The surface covered by the binder was a broad one, made of several helices and the loops and short strands beside them, with exposed leucines lying among charged side chains. It belonged to an OmpR/PhoB-type domain-containing protein from Acidihalobacter, and the binder was a 91-residue miniprotein. All structures and outcomes described here were computed, and none was checked by experiment.

Target sequence: MQLLLLSEPNQPAARLQTSLRSRSESVHEFPWPQADDGTEWPATEAAILCGRDDRVVACVATTRARIGKAALVVVAPLSHAGRLAALEHGADDCLPDDVHGQQLHQRLLALQAVSPTALHDGHCVVGDLRVGLSSVDVWRDGRHLNLGVREYQLLRLLALNADRTISRGELVERVWGTEADPNDNVLDVYVHRLRGKMDKPFPKPLIQTVRGIGYRLADD

Starting binder: SLNSQIYNLIDFGLEVIFKDPKVRNRKNLAMFRFYADELKEAMKKMSDKDKKELLKKLEKHKEEHEKGEISPFKALFNFQEVFIEYIEKFN

Co-folded model of the target and the binder:
Amino acid sequence: MQLLLLSEPNQPAARLQTSLRSRSESVHEFPWPQADDGTEWPATEAAILCGRDDRVVACVATTRARIGKAALVVVAPLSHAGRLAALEHGADDCLPDDVHGQQLHQRLLALQAVSPTALHDGHCVVGDLRVGLSSVDVWRDGRHLNLGVREYQLLRLLALNADRTISRGELVERVWGTEADPNDNVLDVYVHRLRGKMDKPFPKPLIQTVRGIGYRLADD
Amino acid sequence: SLNSQIYNLIDFGLEVIFKDPKVRNRKNLAMFRFYADELKEAMKKMSDKDKKELLKKLEKHKEEHEKGEISPFKALFNFQEVFIEYIEKFN
């Protein structure tokens, strides 16, 4: 990962640069941006804006403007109001100034990850499946599917959590409630019904069984 | 169970991201899911009392959003701040 590290003028972030270099292809360090300073930053996948207090927040909007859509993380001991302001002005996350390199790296990887669910107005989209969140309407490859209430509730839950395995126990409780018999195979019956409507008629199955664990909705 | 009620509130937060254009972006989704996943790990170490306190805080922010008292952005921020509080306390 190619990183841009922005530190307070004349206060290089040596600890953080050393930690980041061990995990990244490159780390280019610059001072905090100032208006019209003429500095050109190299193209980057992510930027880290380092500070010692809330003062760094004044740099967030300018940094966002210069890096475009790249990930932006503030590393500083921000107040509650400072964290809110940083996020409002374009930071993607805020971490304390003593963050370990592995924790920071994990946040950067999460921000770089491609979401399996496309963001649409009021719908979850997984492959060619569209699941309405305000309506019970569901489409597969542009074809409307007629689902029962429990079938929709099950599918909606999987779609909101696309690419994540949900355990059998969690699915049973969240769709059928705490009074459901844990020895009943109701989940397997409804998964079978869902597959008959949204997977069997189509070339690519989206409901995945994770053996011994539960189920996952994914476009693998 | 208390876990399932908390999971329903996490899903409410996800729905806000999908439904409101002001907060609907991939980075908000990625960070909300990251903190939610870490909270689920922290919940393995929480007592029922701790889970009831967590649930009450999340329900308050959901209600504030539903009444229009806070913006979608503020609602998500408040949820994430609660997640972080309990992640730090129990991890």
């Amino acid at each position: 990962m190619q990183l841009l590290l922005l530190s307070e003028p004349n206060q290089p972030a040596a600890r953080l640069q050393t930690s980041l270099r061990s995990r990244s292809e490159s780390v280019h360090e610059f001072p905090w941006p100032q208006a019209d300073d003429g500095t050109e930053w190299p193209a980057t996948e992510a930027a880290i804006l380092c500070g010692r207090d809330d003062r760094v927040v004044a740099c967030v909007a300018t940094t966002r403007a210069r890096i475009g859509k790249a990930a932006l993380v503030v590393v500083a001991p921000l107040s509650h109001a400072g964290r809110l302001a940083a996020l409002e002005h374009g930071a993607d996350d805020c971490l304390p100034d003593d963050v370990h390199g592995q924790q920071l790296h994990q946040r950067l990887l999460a921000l770089q990850a491609v979401s399996p669910t496309a963001l649409h107005d009021g719908h979850c989209v997984v492959g060619d499946l569209r699941v309405g969140l305000s309506s019970v309407d569901v489409w597969r490859d542009g074809r409307h599917l007629n689902l029962g209430v429990r079938e929709y509730q099950l599918l909606r839950l999987l779609a909101l959590n696309a690419d994540r395995t949900i355990s059998r126990g969690e699915l049973v409780e969240r769709v059928w409630g705490t009074e459901a018999d844990p020895n009943d195979n109701v989940l397997d019956v409804y998964v079978h019904r869902l597959r008959g409507k949204m997977d069997k008629p189509f070339p690519k199955p989206l409901i995945q069984t994770v053996r011994g664990i539960g189920y996952r909705l994914a476009d693998d | 169970s208390l876990n399932s009620q908390i999971y329903n509130l996490i899903d409410f937060g996800l729905e806000v991201i999908f439904k409101d254009p002001k907060v609907r972006n991939r980075k908000n989704l990625a960070m909300f899911r990251f903190y939610a996943d870490e909270l689920k790990e922290a919940m393995k170490k929480m007592s029922d009392k701790d889970k009831k306190e967590l649930l009450k805080k999340l329900e308050k922010h959901k209600e504030e959003h539903e009444k229009g008292e806070i913006s979608p952005f503020k609602a998500l921020f408040n949820f994430q701040e609660v997640f972080i509080e309990y992640i730090e306390k129990f991890n």

The first design combined Ser4→Met, Asn8→Asp and Arg24→Phe in the binder. Ser4 and Asn8, on helix 1, had hydrogen-bonded to the target's Glu173 and Arg174, respectively, while the loop residue Arg24 had touched Leu119 and formed a salt bridge with Asp121. In this variant, predicted binding was far weaker than in the starting design. No reliable pose emerged, so the loss could not be assigned to any one substitution.

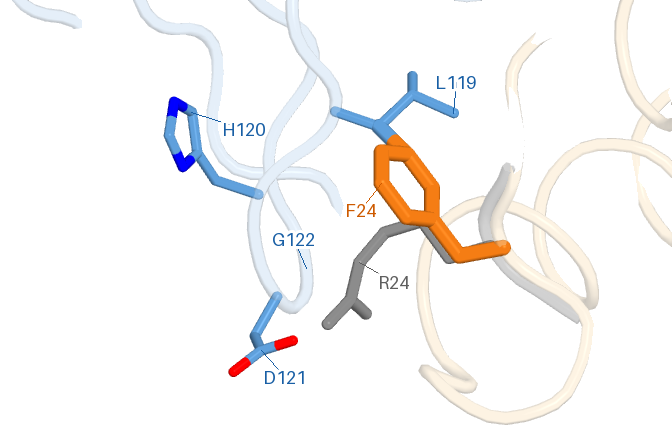
Arg24→Phe beside target Leu119, His120, Asp121 and Gly122, with the old side chain gray, the new one orange and target residues blue. Each close-up shows one of several predicted models, with close polar atoms joined by dashes; the text follows the consensus of the predictions, so the two can differ.

Arg33→Phe changed a helix 2 residue that had hydrogen-bonded to the backbone of target Leu160 and rested against Arg164. In our computational screen, it was predicted to weaken binding greatly. The model found no dependable arrangement, perhaps because a rigid ring could not replace a flexible hydrogen-bond donor.

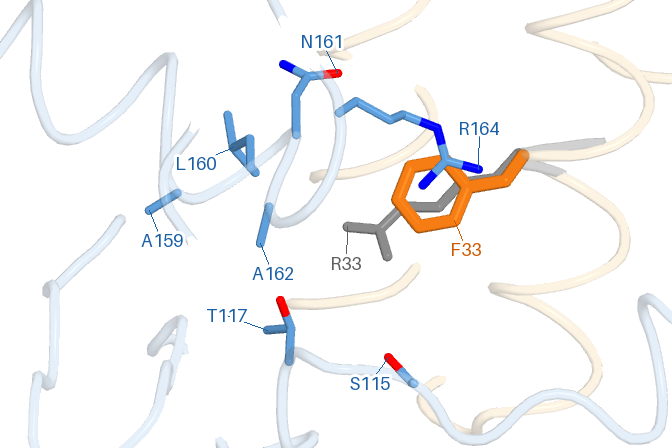
Arg33→Phe, laid onto the earlier pose, near target Leu160, Asn161 and Arg164.

Phe18→Asn, Arg33→Ser and Phe77→Trp came together. Besides Arg33, these replaced a helix 1 ring nestled among target Thr117, Leu119, Cys124, Leu133 and Leu160, and a helix 4 ring lying against His80, Arg83, Leu84 and Leu87. With all three in place, the target was predicted to be engaged far worse than by the starting design. The pose was again uncertain; polar asparagine in a greasy pocket was one of several possible causes.

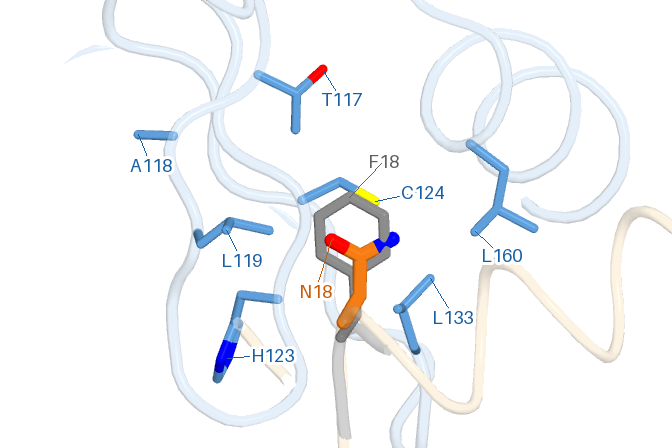
Phe18→Asn, laid onto the earlier pose, among target Leu119, Cys124, Leu133 and Leu160.

The next design carried Arg26→Gln, Lys27→Arg and Glu59→Lys. On helix 2, Arg26 had grazed target Leu119, while Lys27 had paired with Asp92 and bonded to the backbone of Lys69 and Ala70. Glu59, on helix 3, had no lasting contact. Modelled binding was stronger than in the starting design, and all three were carried forward. Gln26 lay against Val114, Thr117 and Leu119 and bonded to the Thr117 backbone. Arg27 kept lysine's interactions and added Ala71, while Lys59 stayed off the target. The closer fit of helix 2 was a plausible cause, though no substitution was tried separately.

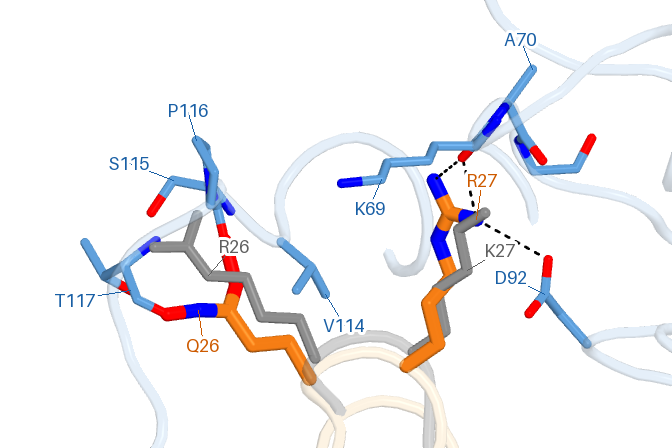
Lys27→Arg and Arg26→Gln near target Lys69, Ala70, Asp92, Val114 and Thr117.

Phe18→Met replaced the ring that now touched target Leu119, Cys124, Leu133 and Leu160. The screen predicted essentially unchanged binding, and Phe18 stayed. Methionine kept Cys124, Leu133 and a backbone hydrogen bond with Gly122, suggesting that this pocket did not require an aromatic group.

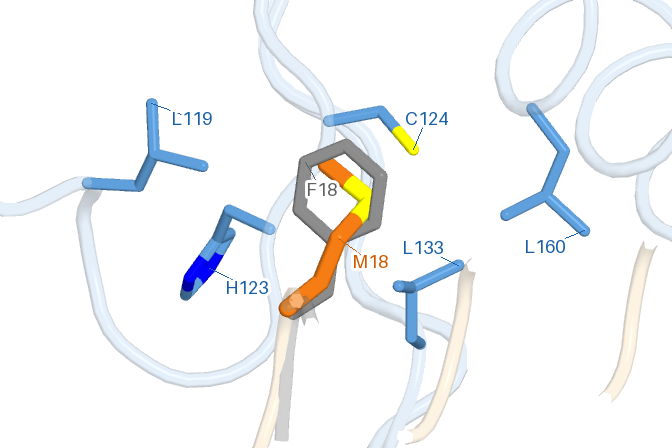
Phe18→Met among target Leu119, Cys124, Leu133 and Leu160.

Leu14→Asp, Glu15→His and Phe73→Leu followed. Leu14 and Glu15, on helix 1, had both touched target Leu160, with Glu15 also pairing with Arg156; Phe73, on helix 4, had covered Leu84, Leu87 and Glu88. With these in place, modelled engagement was far worse than for the best design so far. The binder shifted, Asp14 and His15 had no stable partners, and Leu73 reached only Glu88. Lost nonpolar contact and the missing salt bridge probably both contributed.

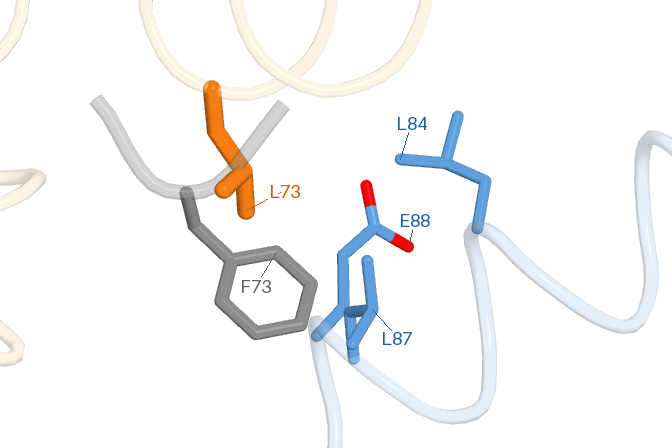
Phe73→Leu beside target Leu84, Leu87 and Glu88.

Arg33→Glu reversed the charge of the residue that bonded to the target's Leu160 backbone and sat near positive Arg164. Predicted binding was far weaker than in the best design so far. Glu33 bonded to Gln153 in a shifted pose, and the binder's Ser1 and Ser4 lost their bonds to Glu173. Like phenylalanine, glutamate could not donate to a backbone carbonyl, which may have mattered more than relieving repulsion.

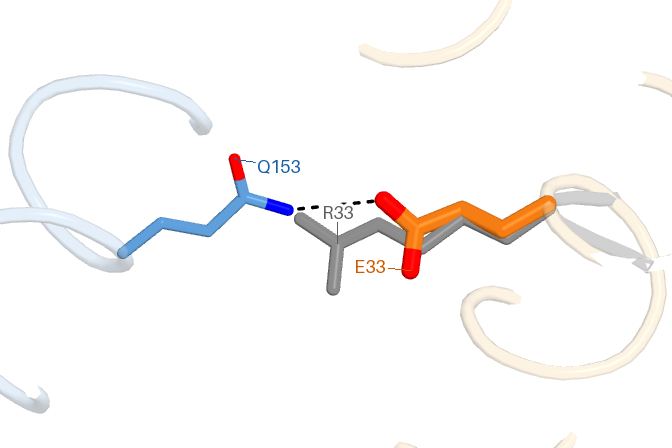
Arg33→Glu near target Gln153, with the old binder laid onto the new pose.

Asp11→Glu lengthened a helix 1 acid that touched target Leu160, hydrogen-bonded to Asn161 and paired with Arg174. The computation left binding about unchanged, and Asp11 was retained. Glutamate preserved all these interactions, so the site apparently accepted either length.

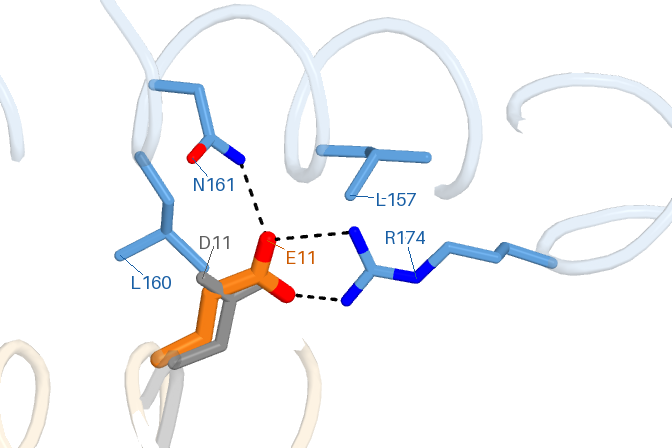
Asp11→Glu beside target Leu160, Asn161 and Arg174.

Another design joined Gln26→Met, Met31→Ala and Phe77→Arg. Gln26 had bonded to the target's Thr117 backbone, Met31 on helix 2 had rested on Asp93 and Leu111, and Phe77 had spanned His80 to Leu87. The target was predicted to be engaged far worse than by the best design so far. Met26 lost the hydrogen bond, Ala31 hardly reached the target, and Arg77 kept only Leu84. Any of these losses could have been responsible.

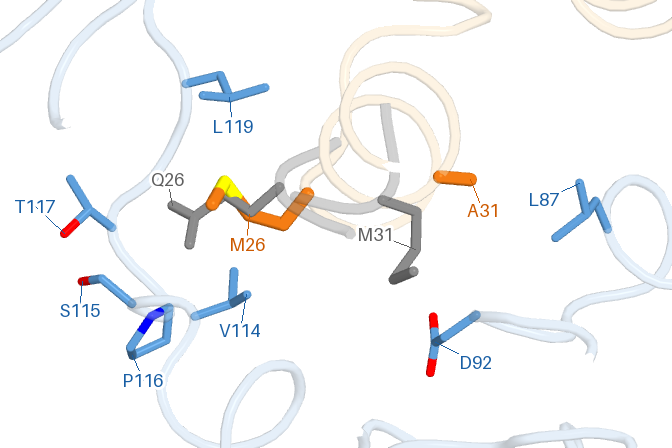
Gln26→Met and Met31→Ala near target Asp92, Val114, Thr117 and Leu119.

Leu14→Lys altered a residue whose only partner had been target Leu160. In this variant, computed binding was stronger than in the best design so far, and Lys14 was adopted. It still lay against Leu160 but also hydrogen-bonded to that residue's backbone and to Asn161, while the binder's Arg33 gave up its own bond to Leu160. Lysine likely suited the spot because its hydrocarbon stem covered the leucine while its tip reached polar atoms.

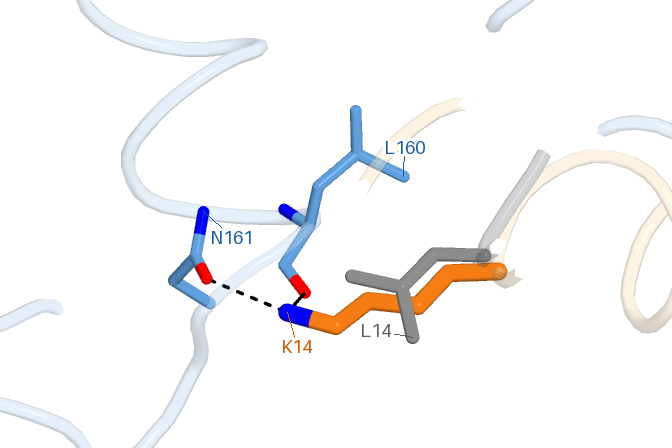
Leu14→Lys beside target Leu160 and Asn161.

Asp11→Ser, Lys14→Arg and Lys19→Ile all fell on helix 1. Asp11 had paired with target Arg174, Lys14 had bonded to Leu160 and Asn161, and Lys19 had touched Leu133 near Arg156. The screen predicted a large weakening, and the set was dropped. Ser11 kept only a hydrogen bond to Arg174, Arg14 lacked the backbone bond, and Ile19 made just glancing contact. Thinning of the polar network was a likely cause.

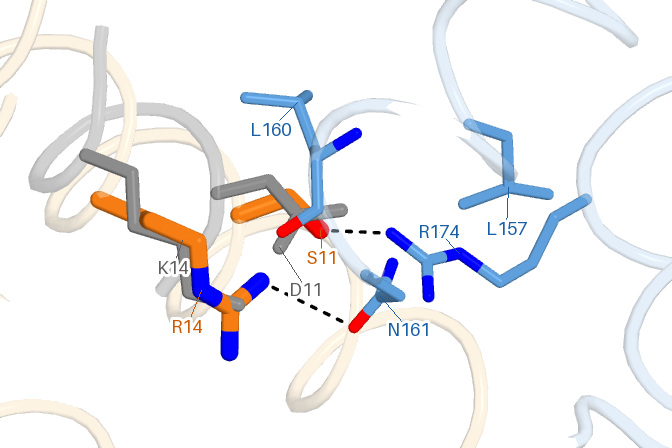
Lys14→Arg and Asp11→Ser near target Leu160, Asn161 and Arg174.

Met31→Ile placed a branched side chain where methionine had touched target Asp93 and Leu111. With it, modelled engagement was about as good as for the best design so far, which stayed in place. Ile31 added contact with Arg107, and the binder's Glu38 gained a salt bridge to that arginine, but these additions brought no clear benefit.

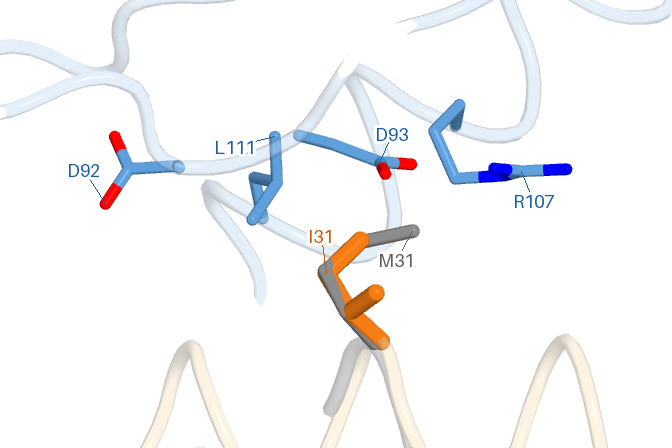
Met31→Ile among target Asp92, Asp93, Arg107 and Leu111.

Lys14→Asn, Met31→Lys and Phe34→Trp were tried together. Lys14 had bonded to target Leu160 and Asn161, Met31 had touched Asp93 and Leu111, and Phe34 on helix 2 had leaned on Arg107. Predicted binding was weaker than in the best design so far. Asn14 scarcely reached its partners, Lys31 traded Leu111 for a bond to the Asp92 backbone, and Trp34 added Ala110. The losses apparently outweighed the gains.

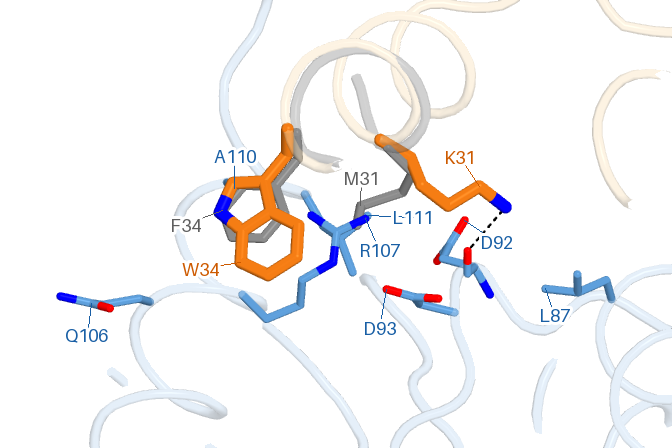
Met31→Lys and Phe34→Trp near target Asp92, Asp93, Arg107 and Ala110.

Arg24→Phe was then combined with Met31→Ile. Arg24 had lain along target Leu119, His120 and Asp121, pairing with the last, while Met31 had touched Asp93 and Leu111. The screen predicted stronger binding, and both were kept. Ile31 again reached Arg107, but Phe24 only brushed Leu119. Nearby, the binder's Pro21 met Asp121, Asn25 met Pro116, and Gln26 formed a backbone-to-backbone bond with Thr117. Since Ile31 alone had been neutral, Phe24 or the pairing probably helped, perhaps by letting the loop settle differently.

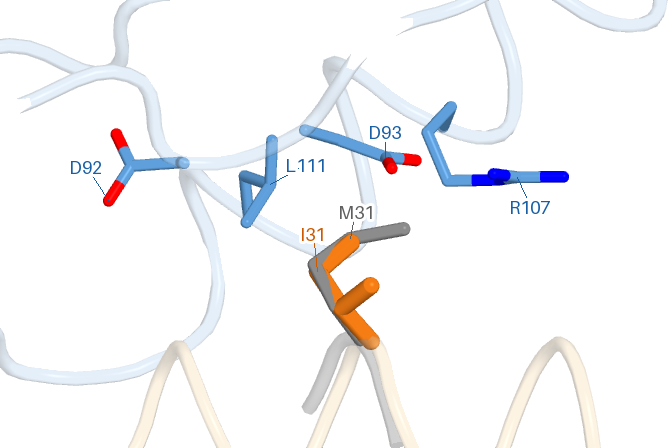
Met31→Ile beside target Asp92, Asp93, Arg107 and Leu111.

Ile84→Val shortened a binder residue on helix 4 that had only skimmed target Arg83. The target was predicted to be engaged about as well as before, and Ile84 remained. Valine made no persistent contact, consistent with a peripheral position.

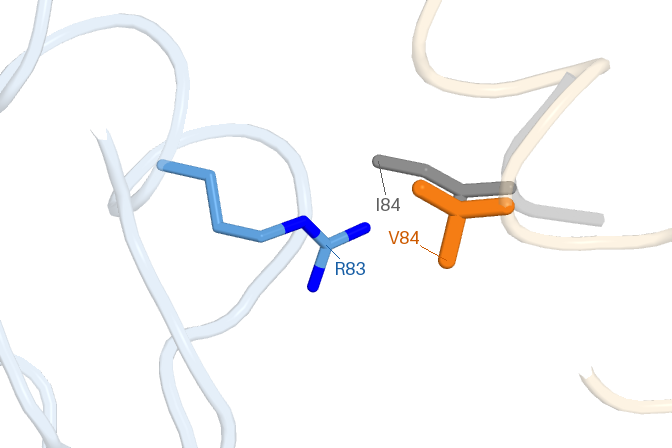
Ile84→Val near target Arg83.

Arg27→Leu replaced a residue that paired with target Asp92 and bonded to the backbone of Lys69, Ala70 and Leu111. In this variant, computed binding was far weaker than in the best design so far. Leucine touched Ala71, Asp92 and Leu111 but made none of those bonds, suggesting that the site needed a charged donor even with Arg64 nearby.

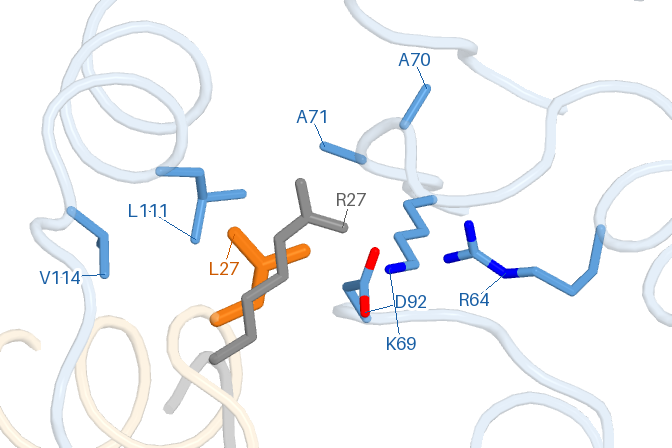
Arg27→Leu among target Arg64, Lys69, Ala70, Asp92 and Leu111.

The best design overall carried Leu14→Lys, Arg24→Phe, Arg26→Gln, Lys27→Arg, Met31→Ile and Glu59→Lys. Its interface was modelled with confidence, and it was predicted to bind far better than the start.

Final binder: SLNSQIYNLIDFGKEVIFKDPKVFNQRNLAIFRFYADELKEAMKKMSDKDKKELLKKLKKHKEEHEKGEISPFKALFNFQEVFIEYIEKFN

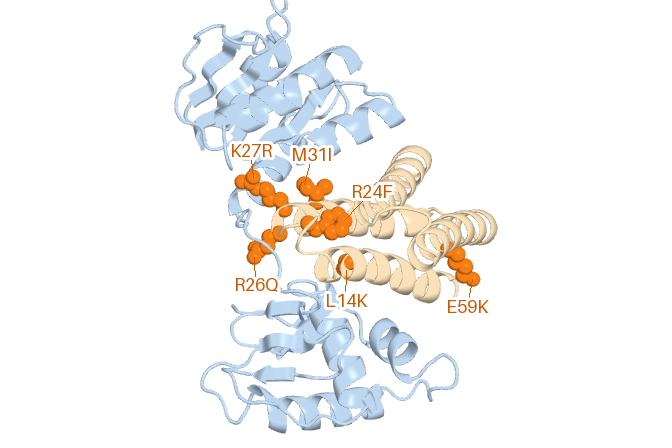
The final complex, with the target pale blue, the binder pale orange and the changed side chains as orange spheres.

The predictions favored long, positive hydrogen-bond donors facing exposed target backbone: the binder's Lys14 at Leu160, Arg27 beside Ala70 and Asp92, and Arg33 near Leu160 and Ala162. Leucine at 27 and phenylalanine or glutamate at 33 were the clearest things to avoid, even though both arginines sat near positive target residues. Binder position 11 accepted either acid opposite Arg174, position 18 took phenylalanine or methionine against Cys124 and Leu133, and position 31 took methionine or isoleucine against Leu111.

Less directly, from combined substitutions, the predictions favored phenylalanine at binder position 24, glutamine at 26 along the target's Thr117 loop, and keeping Glu15 opposite Arg156 and Phe73 and Phe77 over Leu84 and Leu87. Overall, they favored covering the target's leucines while satisfying the polar groups beside them, and disfavored short polar side chains at positions 14 and 18.